Target, an HD domain protein from Bacteroidales: MLGNQEKSIVQCAAALACQLHRGQVDKAGVDYFTGHLTTVAKMGSTWQEQIIGYLHDASEDTPNSVEQVLNLLDEKLESLLSDSDREEFTVALRLLNHHLAPDRETYIQRIKRNALAKAVKMHDLTHNMDLSRLPNPTRKDYERVKRYKKEYDYLSKL

Starting binder, a 64-residue minibinder: NPERDKLESLKNLVPFLAKAVYDRKNPEEADDPEEVEEDIERLKRMLMEMGIPGIEELIAYLEQ

Predicted complex (target, then binder):
């Protein structure tokens, strides 16, 4: 059960994600915050998974570094994350930014080694594999989902 | 400090655009070349929206 402080941090992460992704839409034209980011966050079973679910694309899809994202979160909290929470979130958010890996295979392999990043990436893949969200899926969409299914299966094992 | 924040954002995005352009030129090393095009367009848009003088020239240099 989330305490009041943990619930407040999750709400601040949601508010920040809403702000940072304002005007962005997914492949189906659905608002990125209310659609994808909120869906991934709500799949989280811990407050850390919920926070990272909201923020996992911030440094990938906005001009903010992982450090800038976490500084902005501290501003919304009007306090500082503990050093251990900040370190945990920094590592997970960097792992989840595909620009920081040399290739897709390495990106997924590195994510598998981190429990928080892995959980959030599996939620992310679950949402992105749902072809029913696309009104007219193309051959490219089916091929992409095939790759995501392989990645999901790899992450889910041992 | 707004100017420091802009510099930090620029330092964050330039290497990402450089890597994405490399992947476009070397598609056999990219896992999904069509995602690379989307990445490039998004990164260019983010850089342009920063409003930094000379950003168009920097983008052109990185894409050469």
């Amino acid at each position: 059960m989330l305490g009041n402080q943990e619930k407040s941090i999750v709400q601040c992460a949601a508010a920040l994600a809403c702000q940072l992704h304002r005007g962005q839409v997914d492949k189906a034209g659905v608002d990125y915050f209310t659609g994808h980011l909120t869906t991934v966050a709500k799949m989280g079973s811990t407050w850390q998974e919920q926070i990272i679910g909201y923020l996992h694309d911030a440094s990938e899809d906005t001009p903010n570094s992982v450090e800038q994202v976490l500084n902005l979160l501290d501003e919304k909290l009007e306090s500082l994350l503990s050093d251990s929470d900040r370190e945990e979130f920094t590592v997970a958010l960097r792992l989840l930014n595909h620009h920081l890996a040399p290739d897709r295979e390495t990106y997924i392999q590195r994510i598998k080694r981190n429990a928080l990043a892995k959980a959030v990436k599996m939620h992310d893949l679950t949402h992105n594999m749902d072809l029913s969200r696309l009104p007219n899926p193309t051959r490219k969409d089916y091929e992409r989902v095939k790759r995501y299914k392989k990645e999901y299966d790899y992450l889910s094992k041992l | 400090n707004p100017e420091r924040d802009k510099l930090e954002s620029l330092k964050n995005l330039v290497p990402f655009l450089a890597k994405a352009v490399y992947d476009r030129k070397n598609p056999e090393e990219a896992d999904d070349p069509e995602e690379v095009e989307e990445d490039i367009e998004r990164l260019k848009r983010m850089l342009m929206e920063m409003g930094i003088p000379g950003i168009e020239e920097l983008i052109a240099y990185l894409e050469q």

The site on the target comprised helical residues E60, D61, Q68, H98, H99, L100, R104, Y107 and R147, and loop residues Q24, T62, P63, S65, A101, P102 and D103. All structures and binding outcomes here were computed, and none was measured experimentally. Each mutant was made from, and compared with, the best design so far, called the baseline.

## Mutant 1: E8S+D32Q

The starting binder could not be placed reliably on the target, so neither E8 in its first helix nor D32 in its loop had assignable contacts. Swapping both acids for neutral polar residues left predicted binding about the same. The placement remained uncertain, and the swaps were not kept.

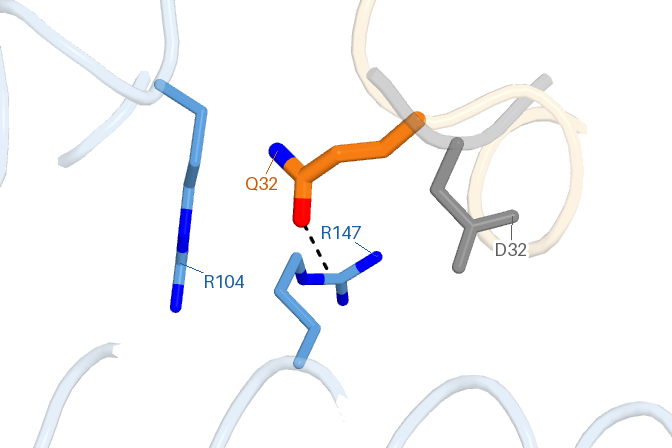
D32Q near target R104 and R147, with the old side chain gray, the new one orange and target residues blue. Each close-up shows one of several predicted models, with close polar atoms joined by dashes; a bond that most other predictions lack is treated as absent in the text.

## Mutant 2: E8Y+D39K

Binder E8 became aromatic, while D39 in the second helix reversed its charge; neither had known partners. The calculation disfavored the pair. With no dependable binding mode before or after, contacts could not explain the decline.

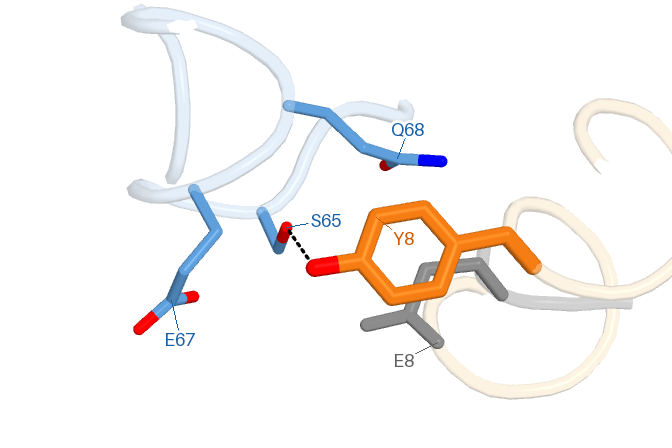
E8Y with target S65, E67 and Q68.

## Mutant 3: L13A+K19Y

These swaps shortened a leucine and replaced a lysine with an aromatic ring in the binder's first helix, where contacts were still undefined. Predicted affinity fell. This mutant also lacked a settled position, leaving the cause open.

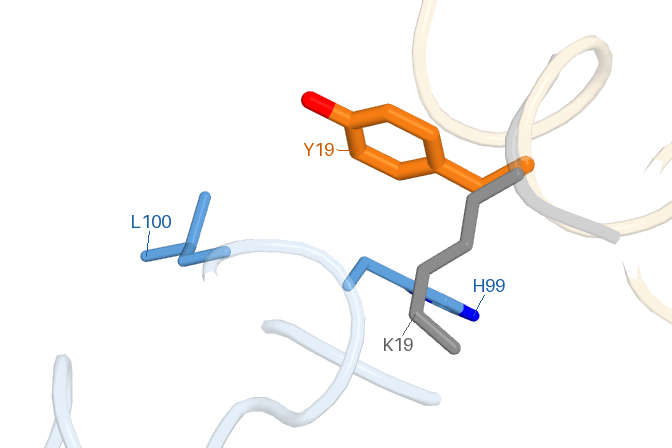
K19Y near target H99 and L100, with the old binder superimposed on the new pose.

## Mutant 4: D5N+R42K

Binder D5 in the first helix lost its charge, and R42 in the second became another basic residue. Neither had established contacts. The modelled interaction became much stronger, and this mutant became the baseline.

A defined interface emerged, with binder N5 making a backbone hydrogen bond to target Q68 and binder K42 a salt bridge to target D61. Lysine plausibly suited that acidic stretch, but arginine is also positive, and neither swap could be credited alone.

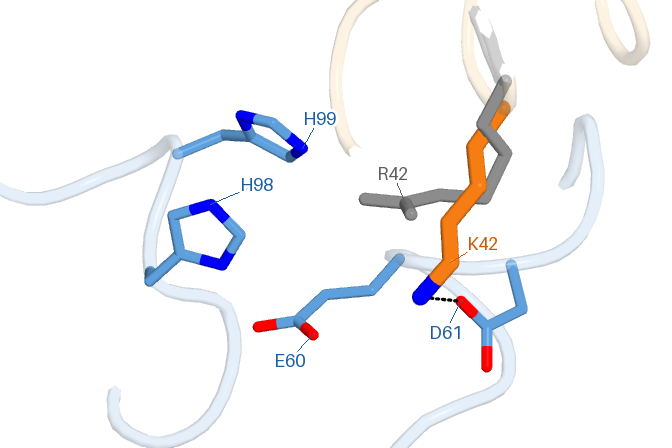
R42K with target E60, D61, H98 and H99.

## Mutant 5: L13N

Binder L13, in the first helix, lay against target P63. Replacing it with asparagine was predicted to weaken binding.

N13 hydrogen-bonded to target H99 instead, and the binder shifted. Its N5 gained hydrogen bonds to target S65, but its F16 left target L100 and its D39 left target H98 and H99. The new polar contacts apparently did not repay the loss of nonpolar packing on proline and of the grip on the histidines.

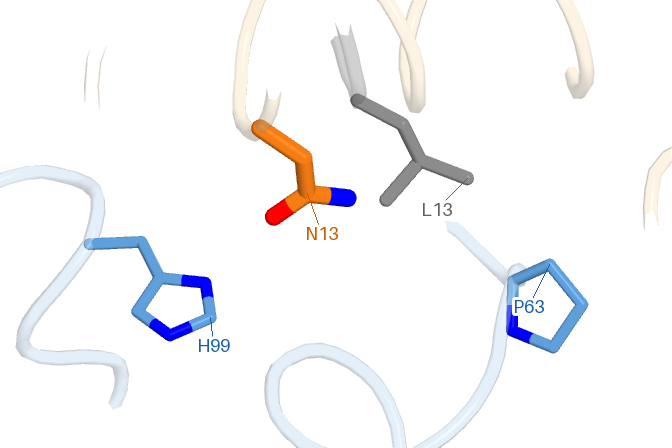
L13N with target P63 and H99.

## Mutant 6: M46I

In the binder's second helix, M46 rested on target E60, D61, T62 and P63. The isoleucine mutant was a better predicted binder and was carried forward.

I46 kept all these partners except E60, while binder S9 and N12 gained packing on target P63 and S65, respectively. The improvement came despite losing a salt bridge from binder E34 to target R144 and a hydrogen bond from binder R45 to the target D61 backbone. The shorter, less flexible side chain may have let the helices sit more snugly around P63.

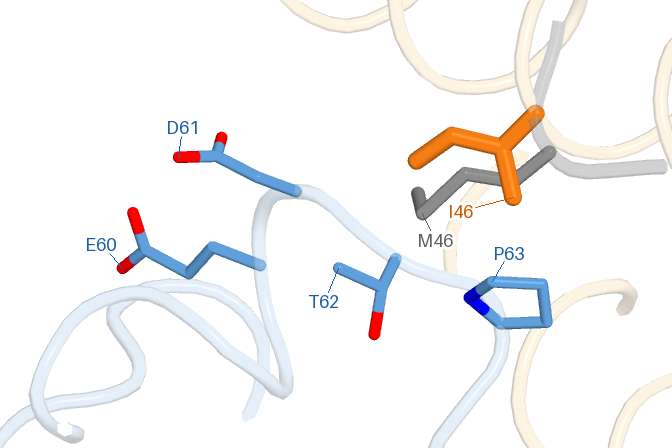
M46I with target E60, D61, T62 and P63.

## Mutant 7: D39M

Binder D39 hydrogen-bonded to target H98 and lay against H99. With methionine there, predicted affinity dropped sharply, and the binder could no longer be positioned with confidence. Methionine is a poor substitute for a carboxylate as a hydrogen-bond acceptor, so the swap probably removed a polar anchor.

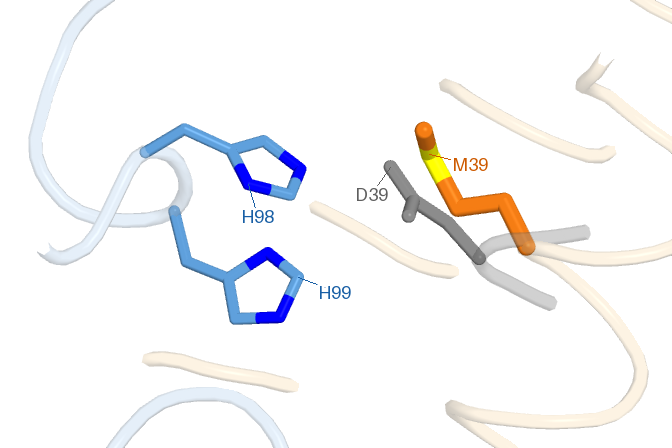
D39M with target H98 and H99.

## Mutant 8: F16Y+D32F

Binder F16, in the first helix, touched target H99 and L100, and loop residue D32 formed a salt bridge with target R147. The calculation favored the double swap, which became the new baseline.

Y16 retained only H99, whereas F32 nestled among target H98, A101, D103, R104 and Y107. Binder D31 now met target P102 and formed a backbone-to-backbone hydrogen bond with R104, and binder E34 reached target R147. Burying a flat ring in this patch probably outweighed the lost salt bridge, although the contribution of Y16 was not separated.

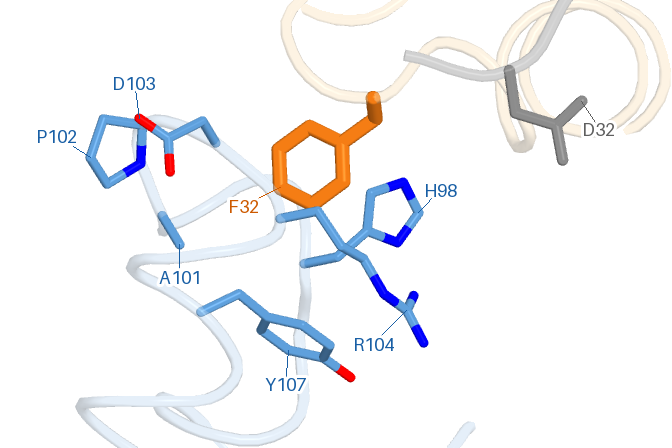
D32F with target H98, A101, P102, D103, R104 and Y107, the old binder overlaid on the new pose.

## Mutant 9: L13F+F32L

This pair exchanged the residue types of binder L13, on target P63, and binder F32, in the patch between target H98 and Y107. The modelled interaction weakened.

F13 still touched P63, but L32 reached only target R104 and R147. The binder moved, and its D31 lost target P102 and the backbone pairing with R104. New salt bridges, from binder E35 to target R147 and binder E38 to target K27, did not compensate. Leucine may have filled the patch poorly, though the larger residue at 13 could also have driven the shift.

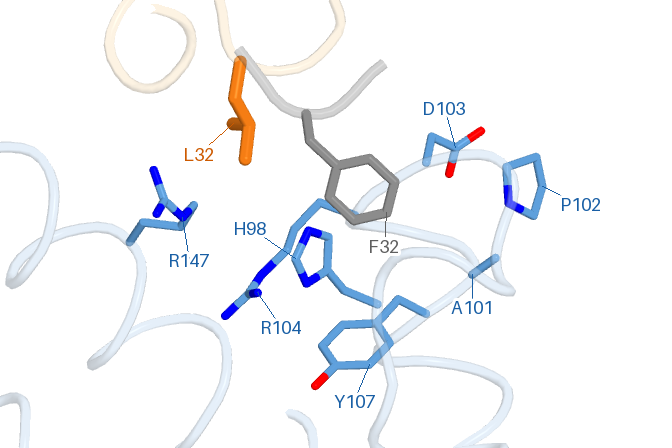
F32L with target H98, A101, P102, D103, R104, Y107 and R147.

## Mutant 10: Y16K+E35D

Binder Y16 leaned on target H99, and E35, in the second helix, formed a salt bridge with target R104. The mutant was a far poorer predicted binder.

K16 and D35 kept the same partners, and binder N5 gained a hydrogen bond to target Q68, so the contacts did not explain the result. Losing the ring or shortening the acid might have worsened their geometry.

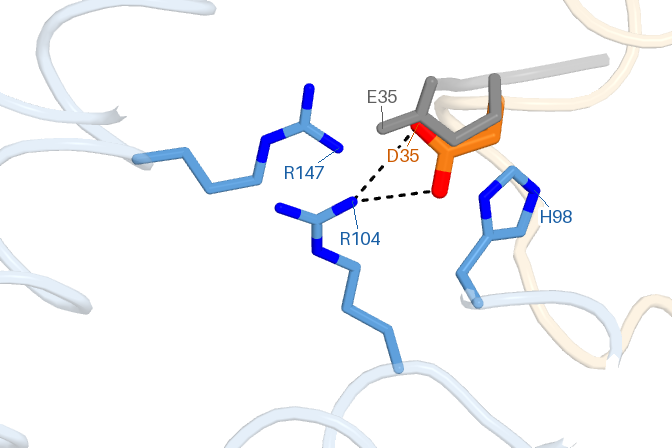
E35D with target H98, R104 and R147.

## Mutant 11: Y16T+M50F

Here the swaps replaced binder Y16, beside target H99, and M50, which touched target P63 from the second helix. Together they were predicted to weaken binding greatly.

T16 and F50 retained those partners, but binder S9 and L13 both lost P63, including the S9 hydrogen bond to its backbone. The bulky F50 may have crowded its neighbors off the proline, and threonine may have covered H99 less well than tyrosine.

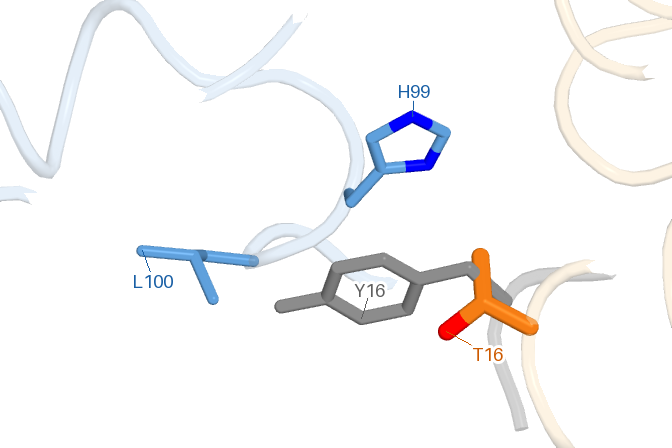
Y16T with target H99 and L100.

## Mutant 12: Y16K+I46K

Lysines replaced binder Y16, on target H99, and I46, on target D61, T62 and P63. The calculation strongly disfavored this mutant, and no reliable pose remained. Burying a charge at 46 was probably costly despite the acids nearby, but Y16K had also featured in the steep decline of mutant 10 and could have been responsible.

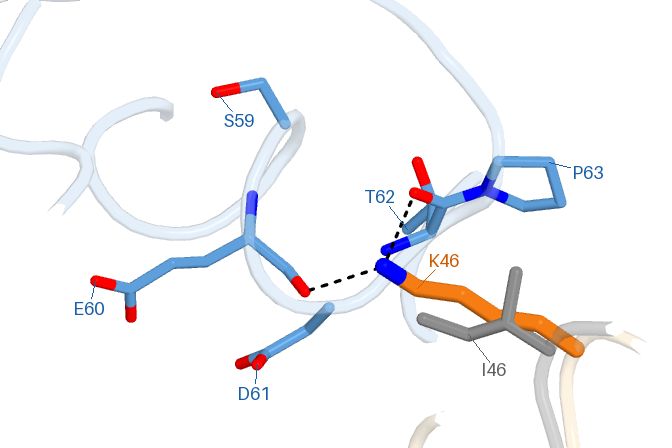
I46K with target S59, E60, D61, T62 and P63.

## Mutant 13: F32M+R45K

Binder F32 occupied the patch between target H98 and Y107. In this baseline, R45 of the second helix again hydrogen-bonded to the target D61 backbone. Predicted affinity fell steeply.

Like leucine before it, M32 touched only target R104 and R147, and binder D31 lost target P102 and its backbone pairing with R104. K45 found no lasting partner, and binder N5 lost its bond to target Q68. Gains elsewhere, including binder L43 on target H99, were insufficient. The recurring loop changes suggested that the ring at 32 held D31 in place, though losing arginine's reach may also have mattered.

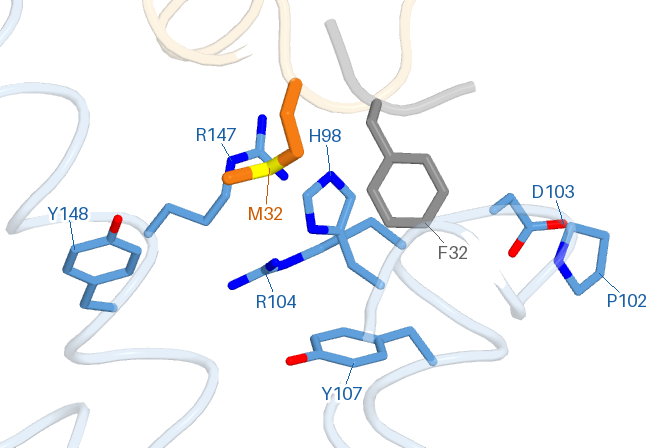
F32M with target H98, P102, D103, R104, Y107, R147 and Y148.

## Mutant 14: N12Y+D39E

Binder N12, in the first helix, only grazed target S65, while D39 engaged target H98 and H99. The modelled interaction became much weaker.

Y12 hydrogen-bonded to the target N64 backbone, and E39 to both histidines. However, binder N5 lost its backbone bond to target Q68, and binder D31 lost target P102 and its backbone pairing with R104, ending up near the like-charged target D103. Either larger side chain could have disturbed the fit.

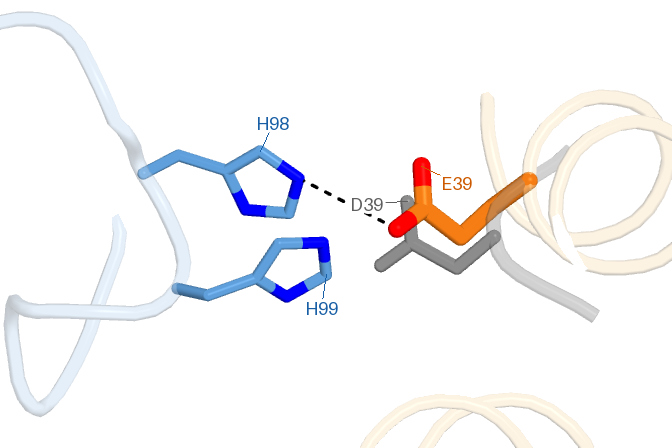
D39E with target H98 and H99.

## Mutant 15: E8D

Binder E8 made only marginal contact with target Q68. Shortening it to aspartate left predicted affinity essentially unchanged, and the baseline stood. D8 was equally peripheral, suggesting that the acid's length mattered little here.

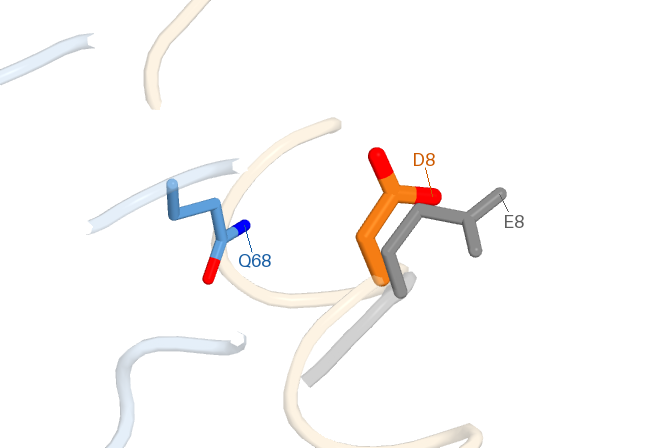
E8D with target Q68.

## Mutant 16: D39E

This time binder D39, bonded to target H98 and touching H99, was lengthened on its own. The result was a poorer predicted binder.

E39 again hydrogen-bonded to both histidines, but binder L13 left target P63 and binder D31 left target P102. The extra methylene probably nudged the binder away from its packing partners. The decline was smaller than in mutant 14, suggesting that N12Y had added a penalty there.

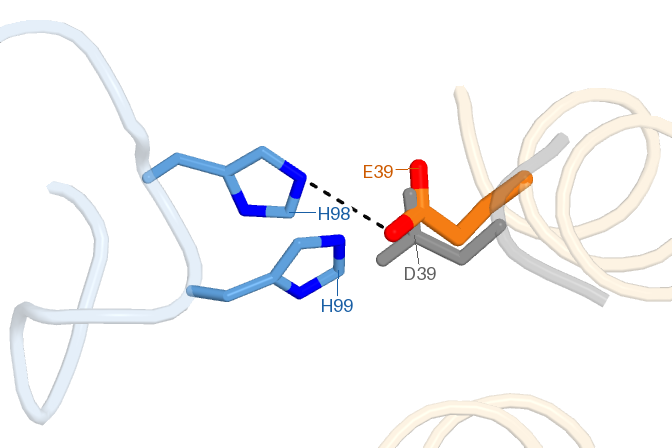
D39E, as a single swap, with target H98 and H99.

## The resulting design

The best design overall was mutant 8, carrying D5N+F16Y+D32F+R42K+M46I. It had a confidently modelled interface and was a far better predicted binder than the start.

Final sequence: NPERNKLESLKNLVPYLAKAVYDRKNPEEADFPEEVEEDIEKLKRILMEMGIPGIEELIAYLEQ

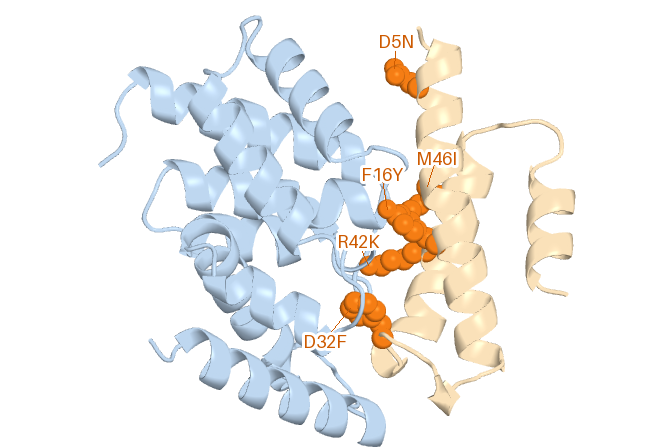
The final complex, with the target pale blue, the binder pale orange and side chains that differ from the start as orange spheres.

## What the predictions favored

Around target P63, the predictions favored compact nonpolar packing from binder L13, I46 and M50, supported by a hydrogen bond from S9. At target H98 and H99, they favored the short acid D39 on the binder, with aromatic Y16 alongside. The patch between target H98 and Y107 was best served by binder F32, with D31 pairing with the target R104 backbone. Polar links completed the interface: binder K42 and R45 to target D61, binder E35 to target R104, and binder N5 to target Q68.

Single swaps argued against asparagine at binder position 13 and methionine or glutamate at 39. Double swaps argued, less conclusively, against nonaromatic residues at 16 and 32, lysine at 45 or 46, and added bulk at 12, 13 or 50. Extra hydrogen bonds and salt bridges did not raise predicted affinity when they came at the expense of packing on target P63 or P102.